# Two Helices Against a Thioredoxin-Family Loop

The target is a thioredoxin family protein from unclassified Algoriphagus.

Target sequence: MSTLPKTKVKILHSSCCSIFPPIREQVERVAAGKNIQVEVEELSEMKDTMLYGALRFPSLVIHGKVYSYDEYAEDEKLVALLK

Starting minibinder: NNNAGLSKKELRKIVREFREIVKKAIKNFGKNYAEEIKTQADKRRLVARQRKVKIRQMKDWVDSQKGVSEKAKSELKRRLEAVIEEELEKFLAQ

Predicted structure:
Amino acid sequence: MSTLPKTKVKILHSSCCSIFPPIREQVERVAAGKNIQVEVEELSEMKDTMLYGALRFPSLVIHGKVYSYDEYAEDEKLVALLK
Amino acid sequence: NNNAGLSKKELRKIVREFREIVKKAIKNFGKNYAEEIKTQADKRRLVARQRKVKIRQMKDWVDSQKGVSEKAKSELKRRLEAVIEEELEKFLAQ
């Protein structure tokens, strides 16, 4: 069996809030449904979240690109980013 | 004068570390948006949006610092905003 590459996902949260939407759980669920391997990292400190050019929060960093979560929150749109 | 319990050495360290964060952020953002920037006008527009977000993130961070006077927070914001402006202008000039 050839190795499958893992899709690295960074979830960038606003630093002002302690309660976050369950985006990690959603990413892992939709990835599993399509047999996509993911590695999820959640970031909330300015030193980390400032690095990627996100214009709104929460945002996702996938394949080196930044996506506003609210534009891709639907499962089908989110899983399309993971492929 | 001590800026609300921060020594001049501590203040210089904060500014230096913040500049490194901004430099790294611009390097990453330049790569992430390289295919989407077709003209200098596109570049200026994207940079303007990046400036707004980075200034907001910086101000929120400064405001969250405990034990720092409002006067000291205002001065720190001014210094860190200048860093954001300087580094973004270098990117625009590339």
């Amino acid at each position: 069996m050839s190795t499958l590459p893992k899709t690295k996902v960074k979830i960038l949260h606003s630093s002002c809030c302690s309660i976050f939407p369950p985006i990690r759980e959603q990413v892992e669920r939709v990835a599993a449904g399509k047999n996509i391997q993911v590695e999820v990292e959640e970031l909330s400190e300015m030193k980390d979240t400032m690095l990627y050019g996100a214009l709104r929060f929460p945002s996702l960093v996938i394949h080196g690109k930044v996506y506003s979560y609210d534009e891709y929150a639907e499962d089908e749109k989110l899983v399309a980013l993971l492929k | 004068n001590n800026n609300a319990g921060l020594s001049k050495k501590e203040l210089r360290k904060i500014v230096r570390e913040f500049r490194e964060i901004v430099k790294k952020a611009i390097k990453n953002f330049g790569k992430n948006y390289a295919e989407e920037i077709k003209t200098q006008a596109d570049k200026r527009r994207l940079v303007a949006r990046q400036r707004k977000v980075k200034i907001r993130q910086m101000k929120d961070w400064v405001d969250s610092q405990k034990g720092v006077s409002e006067k000291a927070k205002s001065e720190l914001k001014r210094r860190l905003e200048a860093v954001i402006e300087e580094e973004l202008e270098k990117f625009l000039a590339q």

All structures here are modelled, and the effects on binding are computed from those models; no experiment has yet tested them.

## The first helix and the edge of the second

The first design swaps Arg49 to Tyr. Arg49 sits on the binder's second helix, where its long side chain lies against the target's Leu55. Should the binder carry Arg49 to Tyr, its affinity for the target is predicted to fall. The model finds no settled placement for Tyr49, so the old contact with Leu55 cannot be counted on. A plausible reading is that a bulky, rigid ring fits this spot less easily than a flexible arginine chain. The starting binder remains the working design.

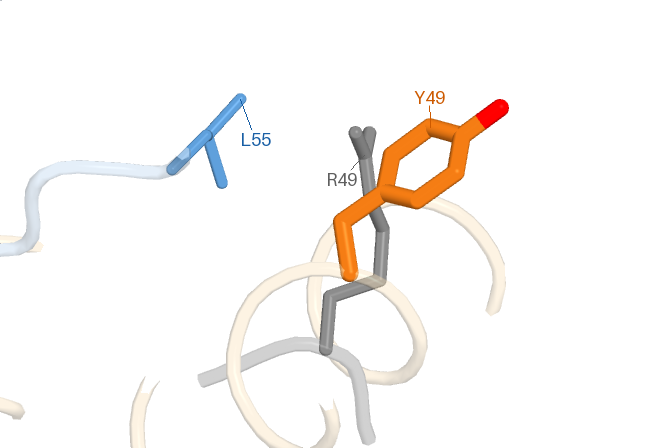
Arg49 to Tyr beside the target's Leu55, with the old side chain in gray, the new one in orange and the target in blue. These views use one predicted model apiece and draw its polar contacts as dashes; the discussion ignores those that don't recur across predictions.

The next design swaps Asn32 to Gln, on the first helix. The Asn32 side chain hydrogen-bonds to the backbone of the target's Tyr52. Think of Asn32 to Gln as a neutral edit for binding, at least as predicted. Gln32 makes only slight contact with the target's Tyr52, Gly53, Gly64 and Val66, and the hydrogen bond is gone. The longer amide is still polar, which may help it sit harmlessly at this edge, but the contacts alone do not explain why the loss costs nothing. The working design keeps Asn32.

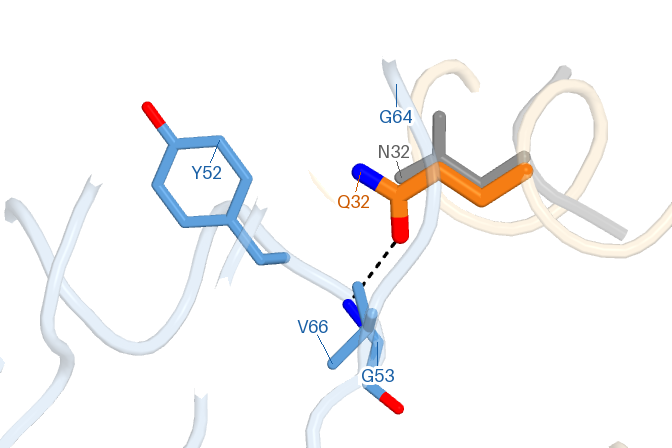
Asn32 to Gln, shown with the target's Tyr52, Gly53, Gly64 and Val66.

Two swaps then go into the working design together: Val22 to Ala and, again, Asn32 to Gln. Val22, also on the first helix, only grazes the target's Met50, while Asn32 holds the backbone of Tyr52. After this pair, the binder is predicted to bind more loosely. Neither new side chain has a reliable placement in the model. Since Asn32 to Gln alone comes out level from the same starting point, the drop appears to depend on adding Val22 to Ala. Alanine is smaller and offers less apolar surface, a likely reason for the loss. Neither swap is kept.

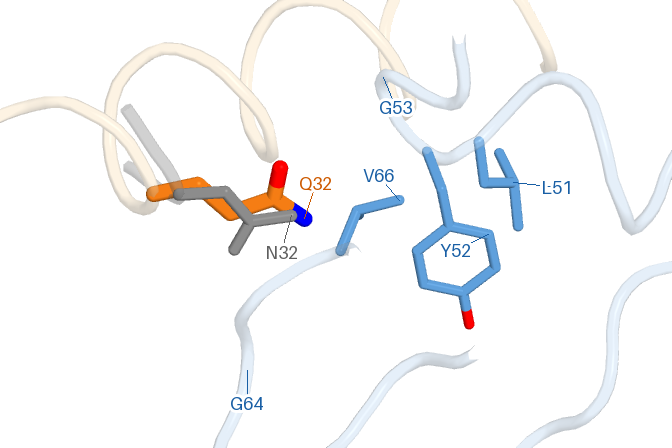
Val22 to Ala with Asn32 to Gln, viewed at position 32 with the target's Leu51, Tyr52, Gly53, Gly64 and Val66.

Ala25 to Phe comes next. Ala25 is a small residue on the first helix, packed closely against the target's Met50 and Leu51. In comparison to the working design, the binder carrying Ala25 to Phe shows a predicted loss of affinity for the target. The model cannot place Phe25 with any certainty. Phenylalanine is apolar, as this surface would seem to allow, so size is the likelier problem: there may be no room for a ring where alanine fits. Ala25 stays.

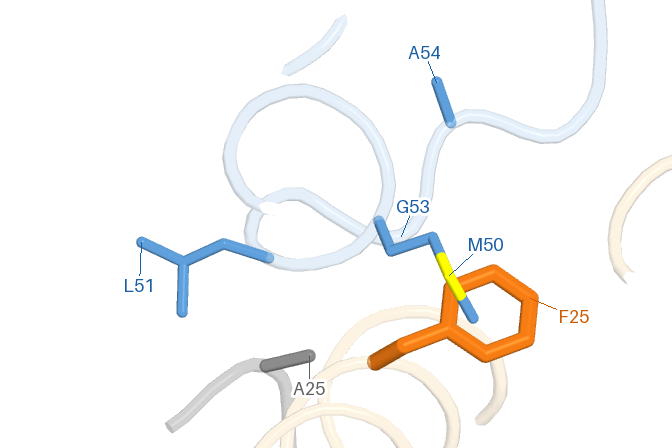
Ala25 to Phe, shown with the target's Met50, Leu51, Gly53 and Ala54.

## Position 21 on the target's helix

The following design swaps Ile21 to Leu. Ile21 lies on the first helix and packs against the target's Lys47 and Met50. Should the binder carry Ile21 to Leu, its affinity for the target is predicted to rise by a large margin. Leu21 keeps both contacts and adds Met46 and Leu51. The two side chains are equally apolar and equal in size, so the likely difference is shape: leucine's branching seems to spread better over this patch. Ile21 to Leu is carried forward, and the working design now has Leu21.

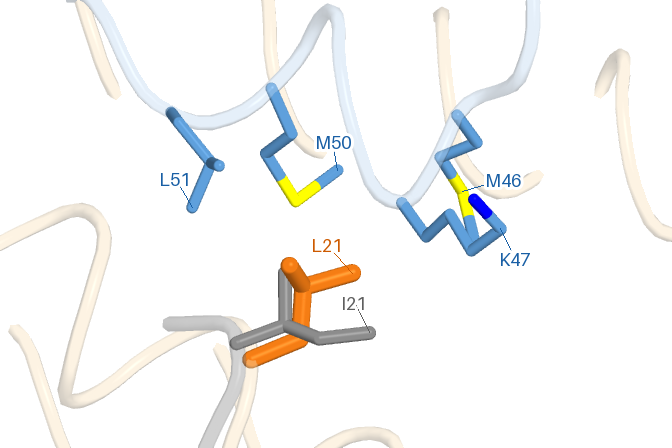
Ile21 to Leu among the target's Met46, Lys47, Met50 and Leu51.

The same position is then changed again, from Leu21 to Tyr. Leu21 now touches Met46, Lys47, Met50 and Leu51 of the target. Think of Leu21 to Tyr as a severe downgrade to binding in the predictions. No dependable position emerges for Tyr21. Tyrosine is larger than leucine and carries a polar hydroxyl, and either feature could suit this mostly apolar patch poorly. The working design retains Leu21.

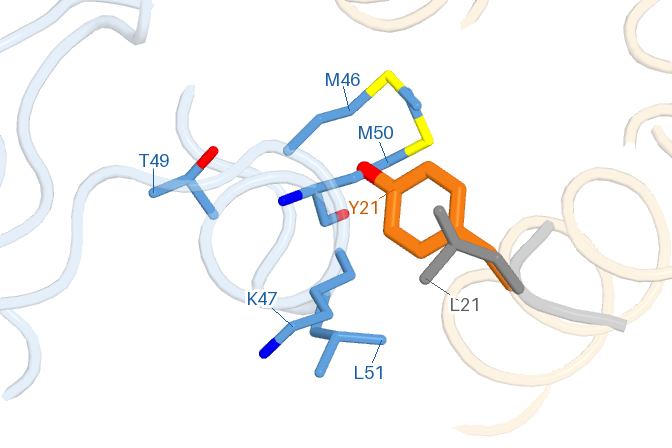
Leu21 to Tyr, with the variant laid onto the earlier design's pose, near the target's Met46, Lys47, Thr49, Met50 and Leu51.

## The second helix, from Lys54 to Trp61

Lys54 to Tyr moves attention to the second helix, where the Lys54 side chain packs on the target's Met50. After Lys54 to Tyr, the binder is predicted to bind as before. Tyr54 still covers Met50. Around it the contacts are reshuffled: Asn28 and Asn32 gain some, while Leu21, Tyr33 and Gln50 lose some. The level result probably reflects an aromatic ring doing the same covering job as the lysine chain. Lys54 is retained.

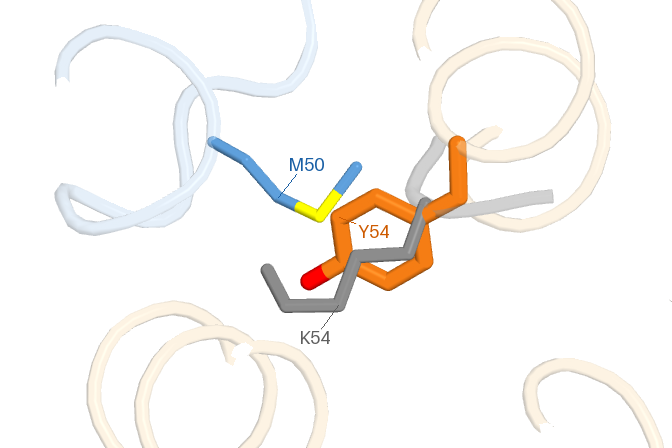
Lys54 to Tyr over the target's Met50.

Asp60 to Asn is next, farther along the second helix. Asp60 makes only a slight contact with the target's Ser15. In comparison to the working design, the binder carrying Asp60 to Asn shows no predicted change in affinity for the target. Asn60 has no lasting contact with the target, and Leu21 no longer reaches Met46. The swap removes a charge but keeps a similar size and polarity, and so little rests on this residue that a level result is unsurprising. Asp60 stays.

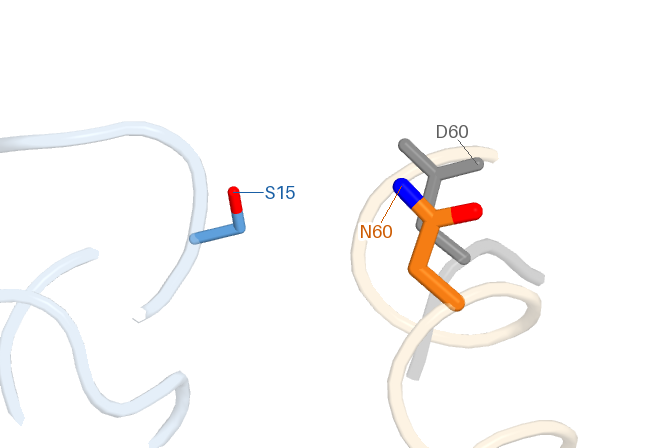
Asp60 to Asn near the target's Ser15.

The same aspartate is then swapped to Gln, a longer neutral side chain, in place of the same faint touch on Ser15. Should the binder carry Asp60 to Gln, its affinity for the target is predicted to hold steady. Gln60 grazes Ser15 much as Asp60 does. With both amides coming out level, the negative charge seems to matter little here. The working design is unchanged.

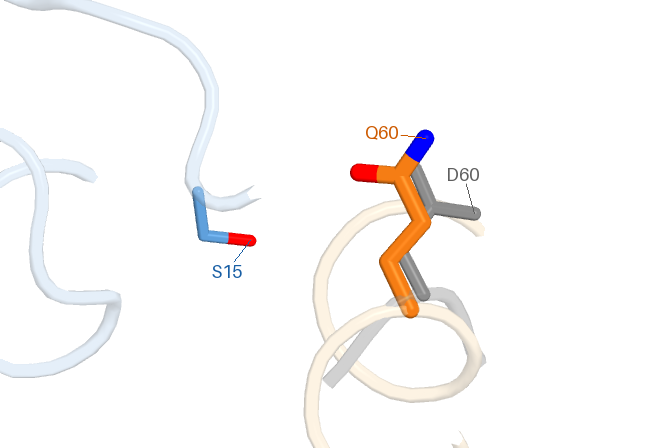
Asp60 to Gln near the target's Ser15.

Trp61 to Gln alters the next residue along. Trp61 lays its large aromatic side chain on the target's Met46. Think of Trp61 to Gln as a large downgrade to binding, according to the predictions. Gln61 has no trustworthy placement. Glutamine is smaller and polar, and probably cannot replace the broad apolar surface that tryptophan offers to a methionine. Trp61 is kept.

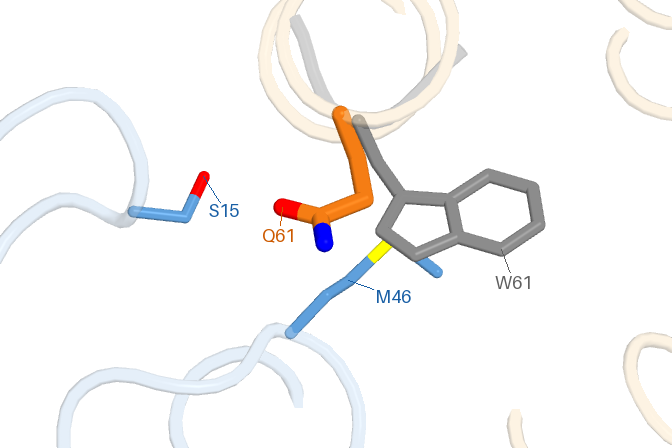
Trp61 to Gln, with the variant laid onto the earlier design's pose, near the target's Ser15 and Met46.

## Around the Gly53 loop and the helix before it

Gln50 to Met returns to the target's loop. The Gln50 side chain hydrogen-bonds to the backbone of the target's Gly53 and packs on Gly53 and Leu55. After Gln50 to Met, the binder is predicted to bind far more loosely. The new methionine only skims Leu55. Phe29 and Tyr33 of the binder now pack there, but Tyr33 loses its own hydrogen bond to the Gly53 backbone. The likely reason is polarity: methionine's side chain is a poor substitute for an amide beside an exposed backbone. Gln50 remains.

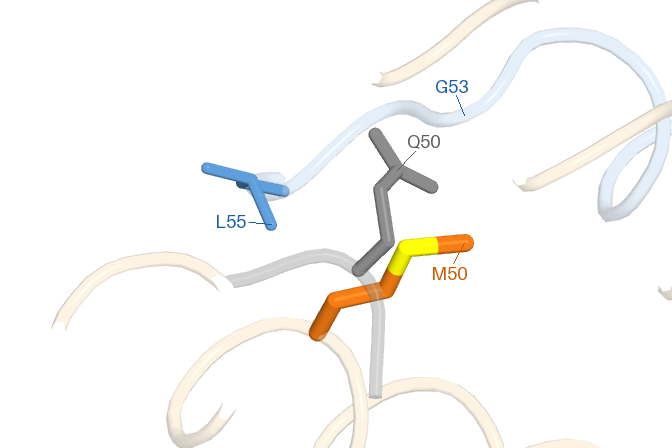
Gln50 to Met beside the target's Gly53 and Leu55.

Another pair follows: Lys54 to Val and Gln57 to Tyr, both on the second helix. Lys54 packs on the target's Met50. Gln57 hydrogen-bonds to Thr49 and packs on Met50 and Phe57 of the target. In comparison to the working design, the binder carrying Lys54 to Val and Gln57 to Tyr shows a large predicted loss of affinity for the target. The model is unsure where either new side chain goes. Valine is shorter than lysine, and tyrosine replaces an amide with a bulky ring; either change could be responsible, and this design cannot separate them. Both original residues stay.

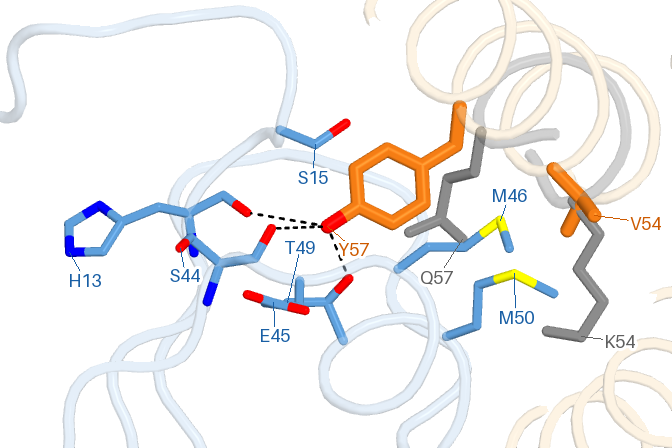
Lys54 to Val and Gln57 to Tyr, shown with the target's His13, Ser15, Ser44, Glu45, Met46, Thr49 and Met50.

Asn28 to Gln tests the first helix again. The Asn28 side chain hydrogen-bonds to the backbone of the target's Leu51. Should the binder carry Asn28 to Gln, its affinity for the target is predicted to fall sharply. Gln28 packs on Leu51 but no longer makes the hydrogen bond, and Leu21 loses Met46. Both residues carry an amide, so the extra length of glutamine is the probable fault. Asn28 is kept.

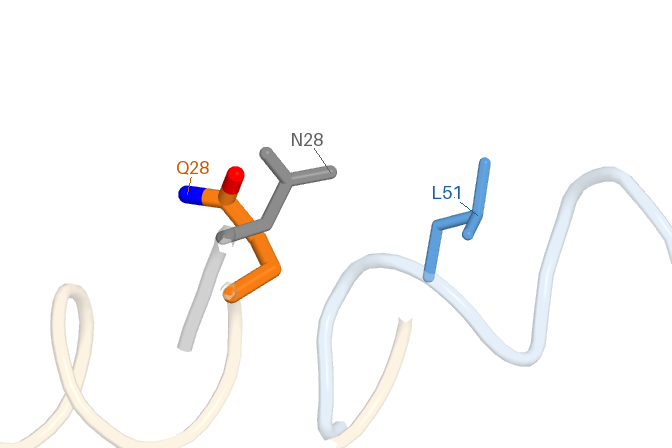
Asn28 to Gln at the target's Leu51.

Val53 to Ile is a small enlargement on the second helix, where Val53 packs on the target's Leu55. Think of Val53 to Ile as a major downgrade to binding, as predicted. Ile53 still packs on Leu55, and Tyr33 joins it there, while Leu21 loses Met46. Crowding by the larger side chain is possible, but the listed contacts do not account for so large a fall. The working design keeps Val53.

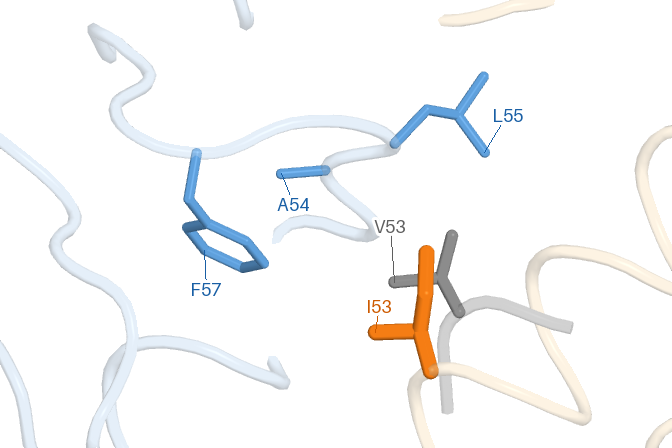
Val53 to Ile near the target's Ala54, Leu55 and Phe57.

The next design combines Trp61 to Phe with Lys66 to Pro. Trp61 packs on the target's Met46; Lys66 lies in a binder loop and has no steady contact with the target. After these two swaps, the binder is predicted to bind far more loosely. Phe61 still packs on Met46, and Pro66 stays clear of the target, while Leu21 loses Met46. Phenylalanine offers less aromatic surface, and proline can restrict a loop, so either swap may contribute. Neither goes forward.

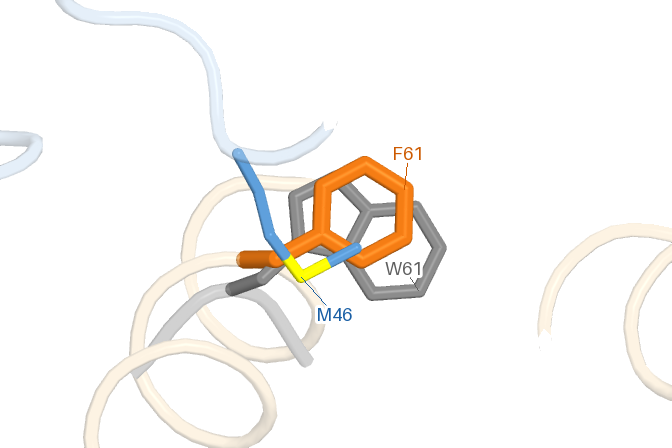
Trp61 to Phe, from the design that also carries Lys66 to Pro, near the target's Met46.

## Charge and packing at positions 49 and 54

Arg49 to Glu and Lys54 to Glu are now made together, reversing two charges on the second helix. Arg49 packs on the target's Leu55, and Lys54 on its Met50. In comparison to the working design, the binder carrying Arg49 to Glu and Lys54 to Glu shows a predicted gain in affinity for the target. Glu49 forms a salt bridge with the target's Arg56, and Glu54 still packs on Met50. Asn28, Phe29 and Asn32 gain contacts, though Gln50 and Tyr33 lose their hydrogen bonds to Gly53. The opposite charge facing Arg56 is a likely contributor, but the two swaps are not separated. Both are carried forward.

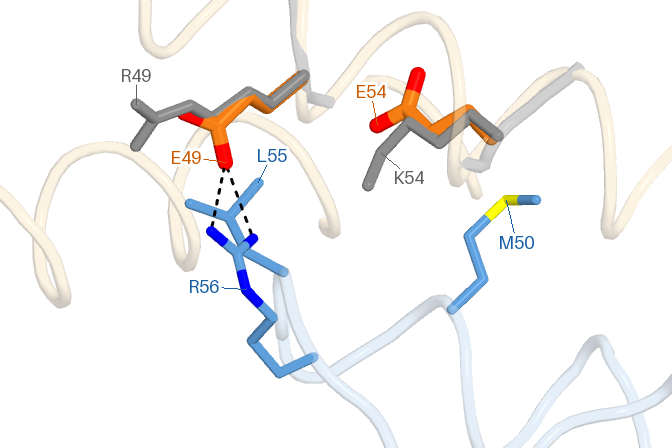
Arg49 to Glu and Lys54 to Glu, with the old binder laid onto the new pose, near the target's Met50, Leu55 and Arg56.

Position 54 then changes once more, from Glu to Met. Glu54 packs on the target's Met50 despite its charge. Should the binder carry Glu54 to Met, its affinity for the target is predicted to rise again. Met54 keeps the packing on Met50, and Gln50 regains its hydrogen bond to the Gly53 backbone, while Gln57 gives up Phe57. An uncharged, flexible side chain is probably a better match for the target's methionine. This swap is carried forward too.

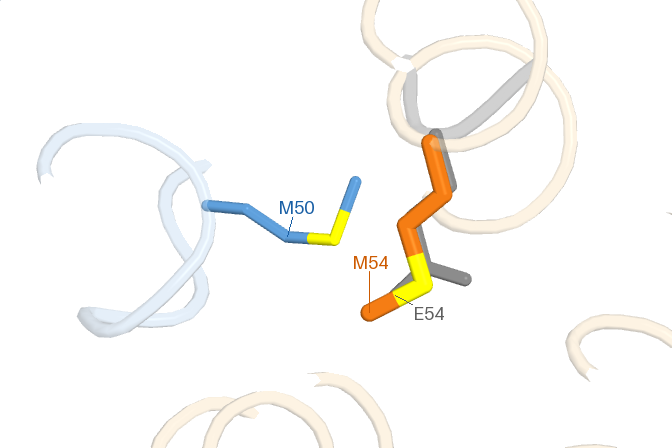
Glu54 to Met over the target's Met50.

The best design overall is therefore the one carrying Leu21, Glu49 and Met54, with a predicted affinity far above that of the starting binder.

Final minibinder: NNNAGLSKKELRKIVREFRELVKKAIKNFGKNYAEEIKTQADKRRLVAEQRKVMIRQMKDWVDSQKGVSEKAKSELKRRLEAVIEEELEKFLAQ

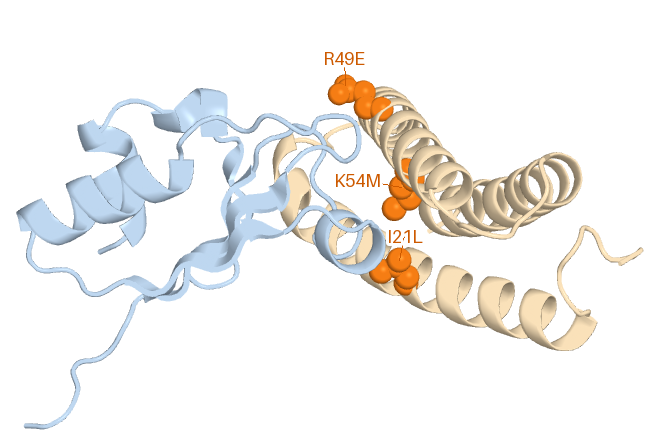
The whole final complex, with the target in pale blue, the binder in pale orange and the side chains that differ from the start as orange spheres.

## What this target wants from a binder

The predictions favor an apolar first helix against the target's Met46, Met50 and Leu51. Position 21 wants leucine, better than isoleucine and far better than tyrosine. Position 25 wants something as small as alanine, and Val22 seems worth keeping. Contact with Met46 from position 21 is not essential, since it is absent from the final design.

Polar side chains suit the target's exposed loop backbone. Asn28 is the firmest case, because even glutamine is predicted to cost much. Gln50 should not become methionine, although its hydrogen bond to Gly53 can disappear in a design that still improves. Position 32 tolerates asparagine or glutamine, and position 60 accepts aspartate, asparagine or glutamine.

On the second helix, Val53 is best left alone, and Trp61 should not become glutamine; phenylalanine there remains in doubt because it was tried only with a proline elsewhere. Position 49 favors glutamate facing Arg56 over a tyrosine, though the gain came with a second swap. Position 54 favors methionine over glutamate against Met50, and lysine and tyrosine come out level with each other. Valine at 54 and tyrosine at 57 are best avoided together, with the blame between them unresolved.